# Substitutions in a nanobody against a YbgC/FadM thioesterase

The target is a YbgC/FadM family acyl-CoA thioesterase from unclassified Campylobacteraceae.

Target sequence: MKIRVYYKDTDCGGIVYHARYLDFCEMARSELFFSRGKSPTRDGCHFAIKKIEADYIAPAKLGEMLEVRTQPAQIKHTSFSLHHEIYRDEKLLFAMDIVLVNLCQDGRPHAIHEEDRAFFKQLMA

Starting nanobody, numbered sequentially along the chain: QVQLVESGGGLVQAGGSLRLSCAASGSLTSKTDWGWYRQAPGKQRELVAAIDDEGDIYYADSVKGRFTISRDNAKNTVYLQMNSLKPGDTAVYYCNLDDLRRGKIYEYWGQGTQVTVSS

In silico complex, binder last:
Amino acid sequence: MKIRVYYKDTDCGGIVYHARYLDFCEMARSELFFSRGKSPTRDGCHFAIKKIEADYIAPAKLGEMLEVRTQPAQIKHTSFSLHHEIYRDEKLLFAMDIVLVNLCQDGRPHAIHEEDRAFFKQLMA
Amino acid sequence: QVQLVESGGGLVQAGGSLRLSCAASGSLTSKTDWGWYRQAPGKQRELVAAIDDEGDIYYADSVKGRFTISRDNAKNTVYLQMNSLKPGDTAVYYCNLDDLRRGKIYEYWGQGTQVTVSS
């Protein structure tokens, strides 16, 4: 997924504000579902962040074109994990490992629907 | 080839207990996620309990406080201790295993074991 850095993404120093990398990754992981005619929500449940480990390797600047690469890492019964990388051309700027849990309206983790588990396993192939 | 062999099912009176076991033959990675599913006649299969390689555990609301999942990595075995059994727990119970190997999930299912709880 390609994203241009706009003024709204930068701090007063002209580099991308650290939280914007998380938003870029969220957009990319949501597109795993939307681009395939699927939804990341099901039956009043959604995938909520449980854990983030991020490395800020080099800054991005206003007007730069970034590429977000998303790789599914593991699927479990109530959670899944992804690896995100953000590049400028072929230079790695940001890397993140993220765990998401299937969270429902009662505020508790629930089993991931079998269709979503099968979908995620296909993405891992 | 990995095969799952379930045991411990049977007929029990309401309020009784059973312990299910499921042993995997063959070689597994350290990245495994075990689940117990059940399916009653005319109903969809549901996840009852799960335990992953990090020790994180899930229980369905219908069994919380009554069922306990555990694993023995040395024996490649998962257990389901079922206490205070109710007629509504009557189902075929299936062992499920996901093994993450080189970025790919290999999924295995047991043959199922019948649990019948009489009133």

All structures and binding effects described here come from computation, not from measurement.

## Trial 1

The binder takes D56E and Y58W in CDR2 and comes out ahead of the starting design in the prediction. E56 keeps the salt bridge to target K50, and W58 lies against target T78, H110 and A111, as the tyrosine does. The larger ring may cover this patch better, though neither substitution is tested alone. Elsewhere, binder L47 loses contact with target A111, and binder D61 no longer sits near the like-charged target D106. This variant becomes the parent, the design on which further substitutions are made.

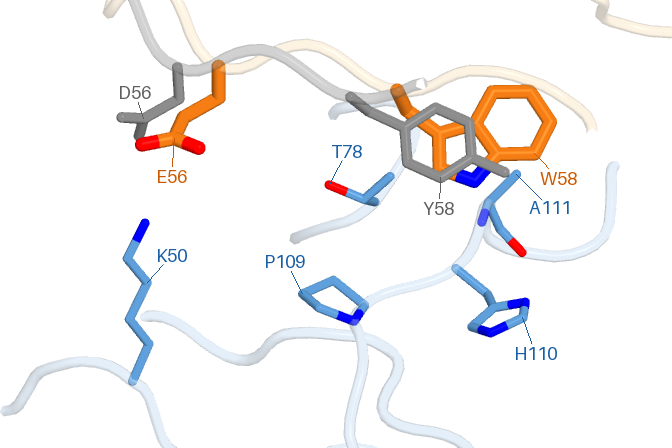
Y58W and D56E beside target K50, T78, H110 and A111, with old side chains in gray, new ones in orange and target residues in blue. The close-ups each come from a single predicted structure, whose polar contacts are dashed; the text follows the consensus of the predictions, so the two can differ.

## Trial 2

With D52E and E54D in CDR2, the variant ranks far lower than the parent. D54 retains the salt bridge to target K76, while E52 touches that lysine without bridging to it. Binder D33 also loses its packing and hydrogen bonds with target H77. Gains elsewhere, including a salt bridge from binder R45 to target E114 and a hydrogen bond from binder W58 to the backbone of target P109, apparently fail to compensate.

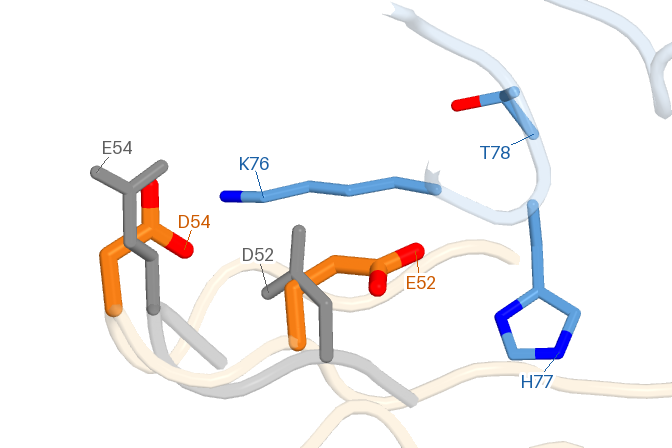
D52E and E54D near target K76, H77 and T78.

## Trial 3

G35S in CDR1, D52W in CDR2 and N96S in CDR3 together score far below the parent. In the parent, G35 and N96 only graze target H77, whereas D52 forms a salt bridge with target K76. Replacing that acid with a bulky, neutral ring is a plausible cause, but the variant has no reliable modelled position on the target, so its new contacts are unknown.

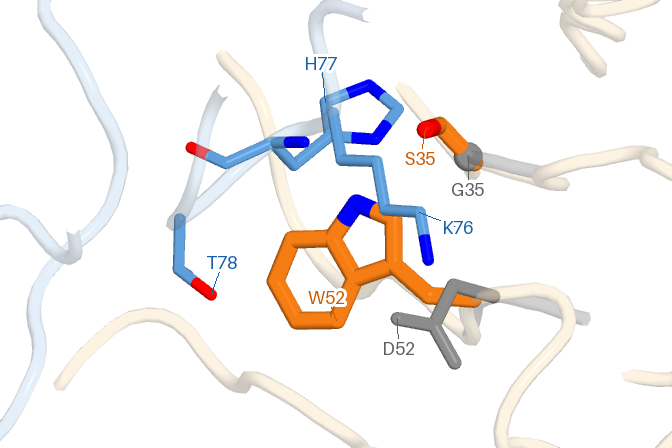
D52W and G35S laid onto the parent's pose, with target K76, H77 and T78.

## Trial 4

A CDR2 carrying D52E, E54Y and W58Y is predicted to make the nanobody bind much more weakly. The parent's D52 and E54 both pair with target K76, and its W58 covers target T78, H110 and A111. The variant lengthens one acid, removes the other and shrinks the ring. Without a dependable model of the complex, these effects cannot be separated.

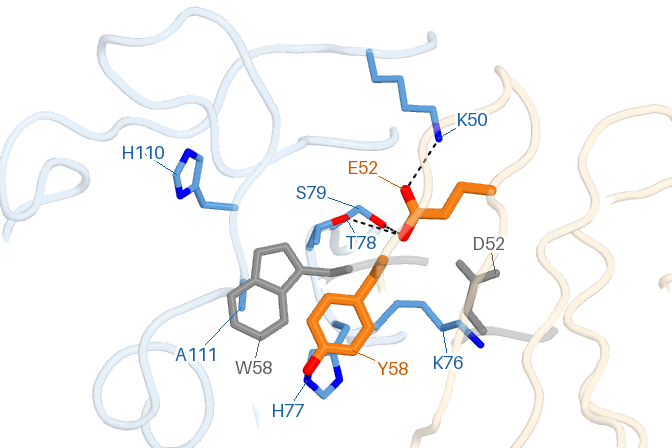
W58Y and D52E among target K76, H77, T78, H110 and A111.

## Trial 5

Pairing G35T in CDR1 with D52S in CDR2 leaves the design far behind in the prediction. Serine cannot supply the charge that binder D52 offers target K76, and threonine adds a branched side chain where glycine just brushes target H77. Either lost attraction or crowding could be responsible, as the variant's placement is uncertain.

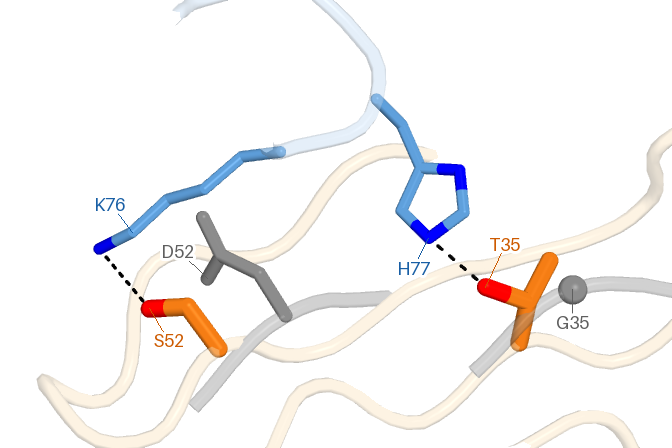
D52S and G35T next to target K76 and H77.

## Trial 6

The substitutions are D33Y in CDR1 with G103D and K104R in CDR3, and the variant ranks much lower. The parent's D33 rests against target K76 and H77 and hydrogen-bonds to the histidine's side chain and backbone. Binder G103 and K104 make only glancing contact with target M124. That makes the large ring at 33 the likelier culprit, although no trustworthy bound structure is available to confirm it.

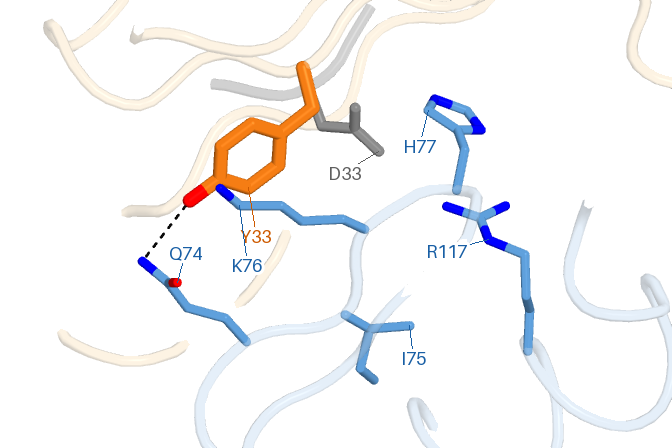
D33Y with target Q74, K76, H77 and R117.

## Trial 7

D52A and D53W, neighbors in CDR2, put the variant far below the parent in the ranking. Both original aspartates form salt bridges with target K76, and neither replacement is charged. The new contacts are unresolved, but the result suggests that this lysine prefers acidic surroundings to hydrophobic ones.

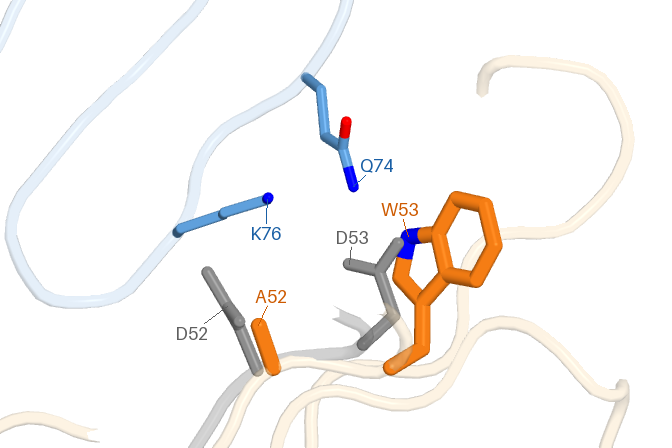
D53W and D52A beside target Q74 and K76.

## Trial 8

Predicted binding is much weaker with D33E in CDR1 and D98S in CDR3. Glutamate keeps the charge at 33, but its extra length may upset the hydrogen bonds to target H77. Serine removes the charge with which binder D98 engages target R117 and K121. The variant cannot be placed with confidence, and either change could account for the loss.

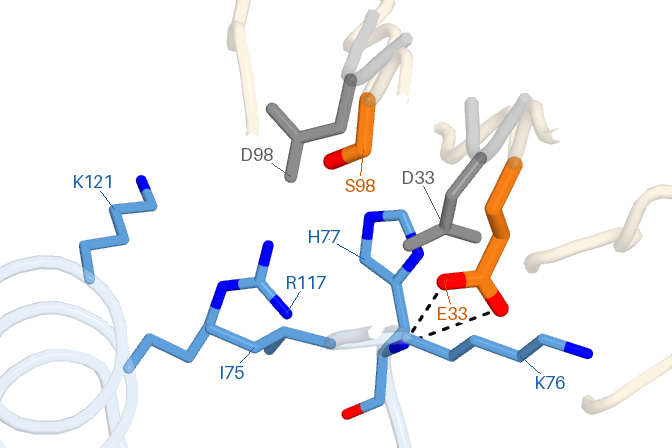
D33E and D98S with target K76, H77, R117 and K121.

## Trial 9

D33Q, D53Y and K104M, one in each CDR, come out far behind in the prediction. Glutamine can still form hydrogen bonds, but it lacks the charge of binder D33 beside target K76 and H77. Tyrosine gives up the salt bridge from binder D53 to target K76, while binder K104 has little contact to lose. No clear binding mode emerges, perhaps because too much negative charge is gone from around the target lysine.

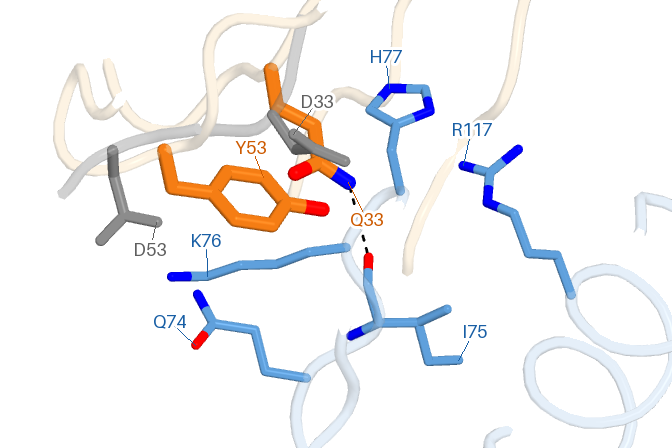
D33Q and D53Y near target Q74, K76 and H77.

## Trial 10

With G35M in CDR1 and E56T in CDR2, the nanobody scores far below its parent. Methionine needs room near target H77 that glycine does not, and threonine cannot maintain the salt bridge from binder E56 to target K50. Both explanations rest on the parent's contacts, since the variant's geometry is unreliable.

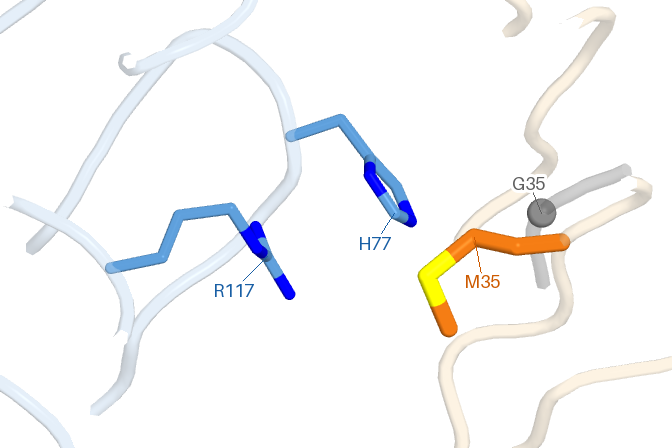
G35M with target H77 and R117.

## Trial 11

E54R in CDR2 and L100K in CDR3 rank far lower as a pair. Where E54 forms a salt bridge with target K76, R54 finds no lasting partner. Binder K100 trades leucine's packing against target Q74 for hydrogen bonds to that residue and the backbone of target A73. Binder D33 also shifts from target H77 to Q74. Added positive charge probably suits this lysine-rich surface poorly, and the reduced hold on H77 may contribute.

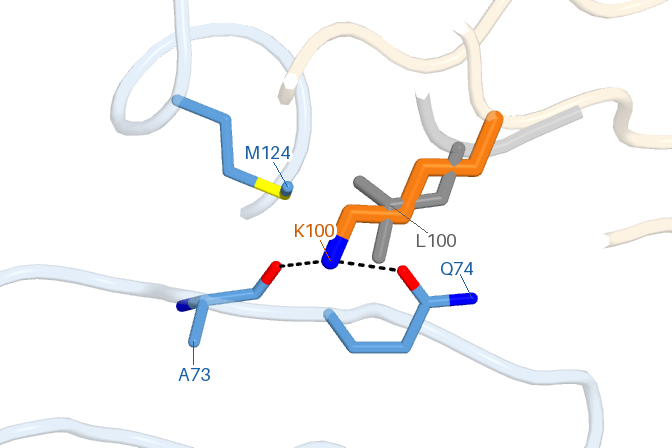
L100K beside target A73, Q74 and M124.

## Trial 12

The variant with D33R in CDR1 and G103D in CDR3 is predicted to bind far more weakly. Arginine puts a long, positive side chain where the parent's short acid meets target K76 and H77, so repulsion and crowding are reasonable suspects. The complex is too uncertain to inspect, and an effect of binder D103, at a position that skims target M124, cannot be excluded.

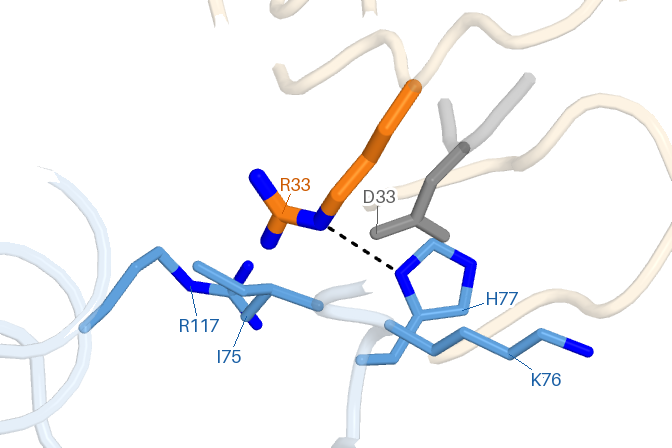
D33R near target K76, H77 and R117.

## Trial 13

D52E and E54D in CDR2, joined by R102D in CDR3, rank higher than the parent. E52 gives up the salt bridge to target K76 but lies against both K76 and H77, hydrogen-bonding to the histidine's side chain and backbone. It thus takes over from binder D33, which now bonds to target Q74. Binder D54 keeps the bridge to target K76, binder R45 gains one to target E114, and binder L47 regains target A111.

Only R102D separates this variant from that of trial 2, so it makes the difference in this background. Yet neither arginine nor aspartate at 102 has a persistent target contact, and direct contacts do not explain its effect. A more negative CDR3 may complement the basic site from a distance. All three substitutions carry forward into the new parent.

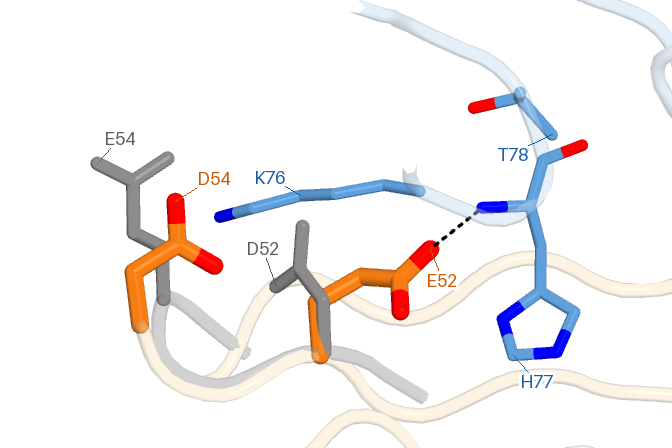
D52E and E54D with target K76, H77 and T78.

## Trial 14

D33I in CDR1 and D98Y in CDR3 score far below the new parent. Isoleucine's side chain cannot reproduce the hydrogen bond from binder D33 to target Q74, and tyrosine cannot replace the salt bridges from binder D98 to target R117 and K121. The prediction settles on no convincing arrangement, consistent with a need for at least one of these acids.

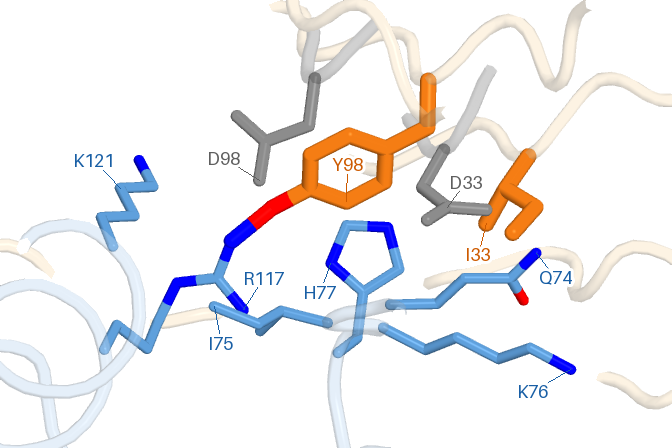
D98Y and D33I among target Q74, H77, R117 and K121.

## Trial 15

Combining W58Y in CDR2 with I105L in CDR3 gives a variant that comes out behind in the prediction. Y58 still meets target T78 and H110 but lacks tryptophan's hydrogen bond to the backbone of target P109. L105 keeps target K121 and M124 but loses isoleucine's contact with target I75. Each conservative change gives something up, and either may explain the decline.

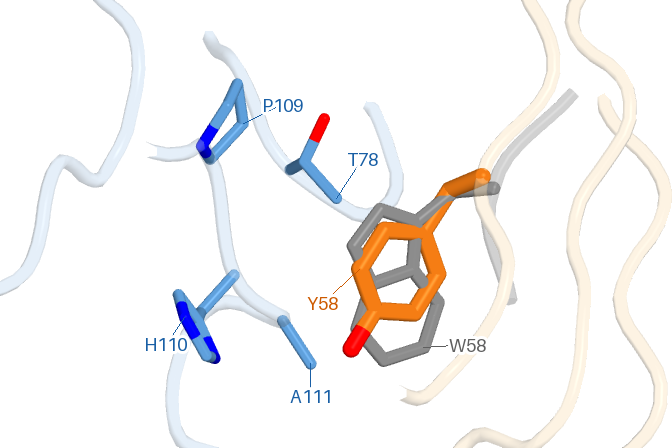
W58Y beside target T78, P109, H110 and A111.

## Trial 16

G35R in CDR1, with N96P and G103K in CDR3, ranks much lower. Proline removes the side chain with which binder N96 hydrogen-bonds to target H77 and may distort the base of the loop. The other substitutions replace glycines that lightly touch target H77 and M124 with long, positive side chains. Any of these could interfere, and the variant's binding mode is undetermined.

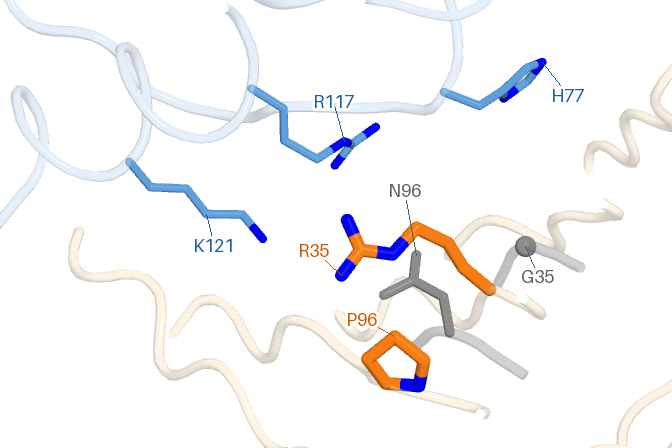
G35R and N96P with target H77, R117 and K121.

## Trial 17

A50L in CDR2 and I105L in CDR3 lead to much weaker predicted binding. In the parent, the small A50 sits against target H77, and I105 against target I75, K121 and M124. The variant has no credible fit to examine. Since I105L accompanies a milder loss in trial 15, crowding of the histidine by L50 is the more likely cause.

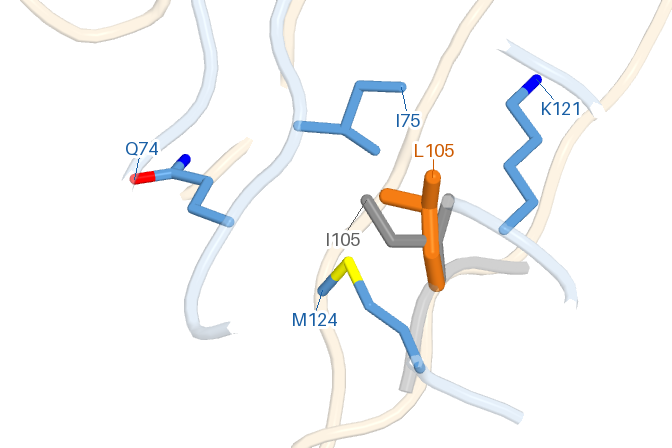
I105L near target I75, K121 and M124.

## Trial 18

With L100H and I105L in CDR3, the design scores below the parent. H100 keeps leucine's contact with target Q74, reaches target I75 and M124, and hydrogen-bonds to the I75 backbone, while L105 retains isoleucine's partners. Binder D53 and E107 gain contacts too, but binder D98 loses its salt bridge to target K121. That loss, or the cost of burying a polar ring, may outweigh the gains; the contacts alone do not settle it.

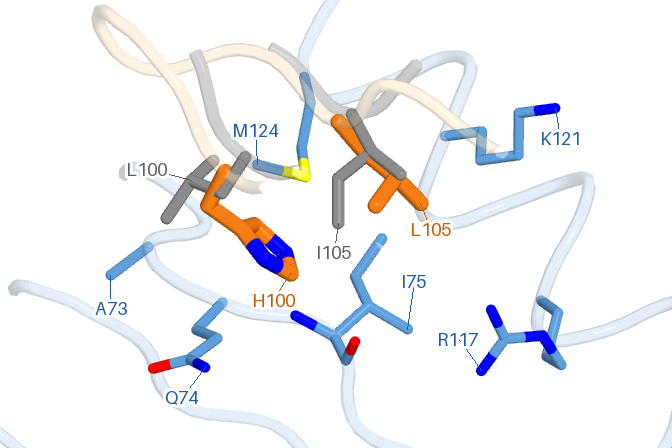
I105L and L100H with target Q74, I75, K121 and M124.

## What the predictions favor

The best design is that of trial 13, which carries D52E, E54D, D56E, Y58W and R102D. It ranks far higher than the starting nanobody, and its interface is modelled with moderate confidence.

Final sequence: QVQLVESGGGLVQAGGSLRLSCAASGSLTSKTDWGWYRQAPGKQRELVAAIEDDGEIWYADSVKGRFTISRDNAKNTVYLQMNSLKPGDTAVYYCNLDDLRDGKIYEYWGQGTQVTVSS

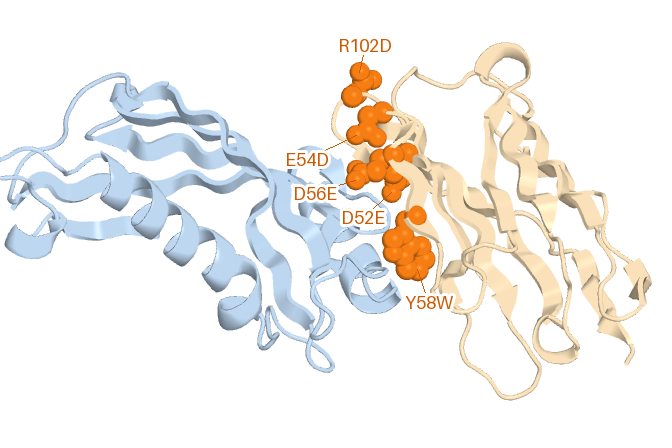
The final complex, with the target in pale blue, the binder in pale orange and side chains that differ from the start as orange spheres.

The predictions favor an acidic binder for this largely basic site. Binder D53 and D54 pair with target K76, binder E56 with target K50, binder D98 with target R117 and K121, and binder E107 with target K121. Aspartate at binder position 102 helps alongside E52 and D54, despite having no steady partner.

Target H77 appears to want hydrogen bonds and enough room. Binder E52 and N96 supply the bonds, binder Y37, L47 and the small A50 surround it, and binder D33 bonds to nearby target Q74. For packing, the favored design uses tryptophan at binder position 58, against target T78 and H110, with leucine at 100 against target Q74 and isoleucine at 105 against target I75, K121 and M124.

The predictions argue against removing interface acids, adding positive charge to the loops, replacing binder D33, or enlarging binder G35 or A50. These cautions come from substitutions made in groups, so they are less certain for any single position.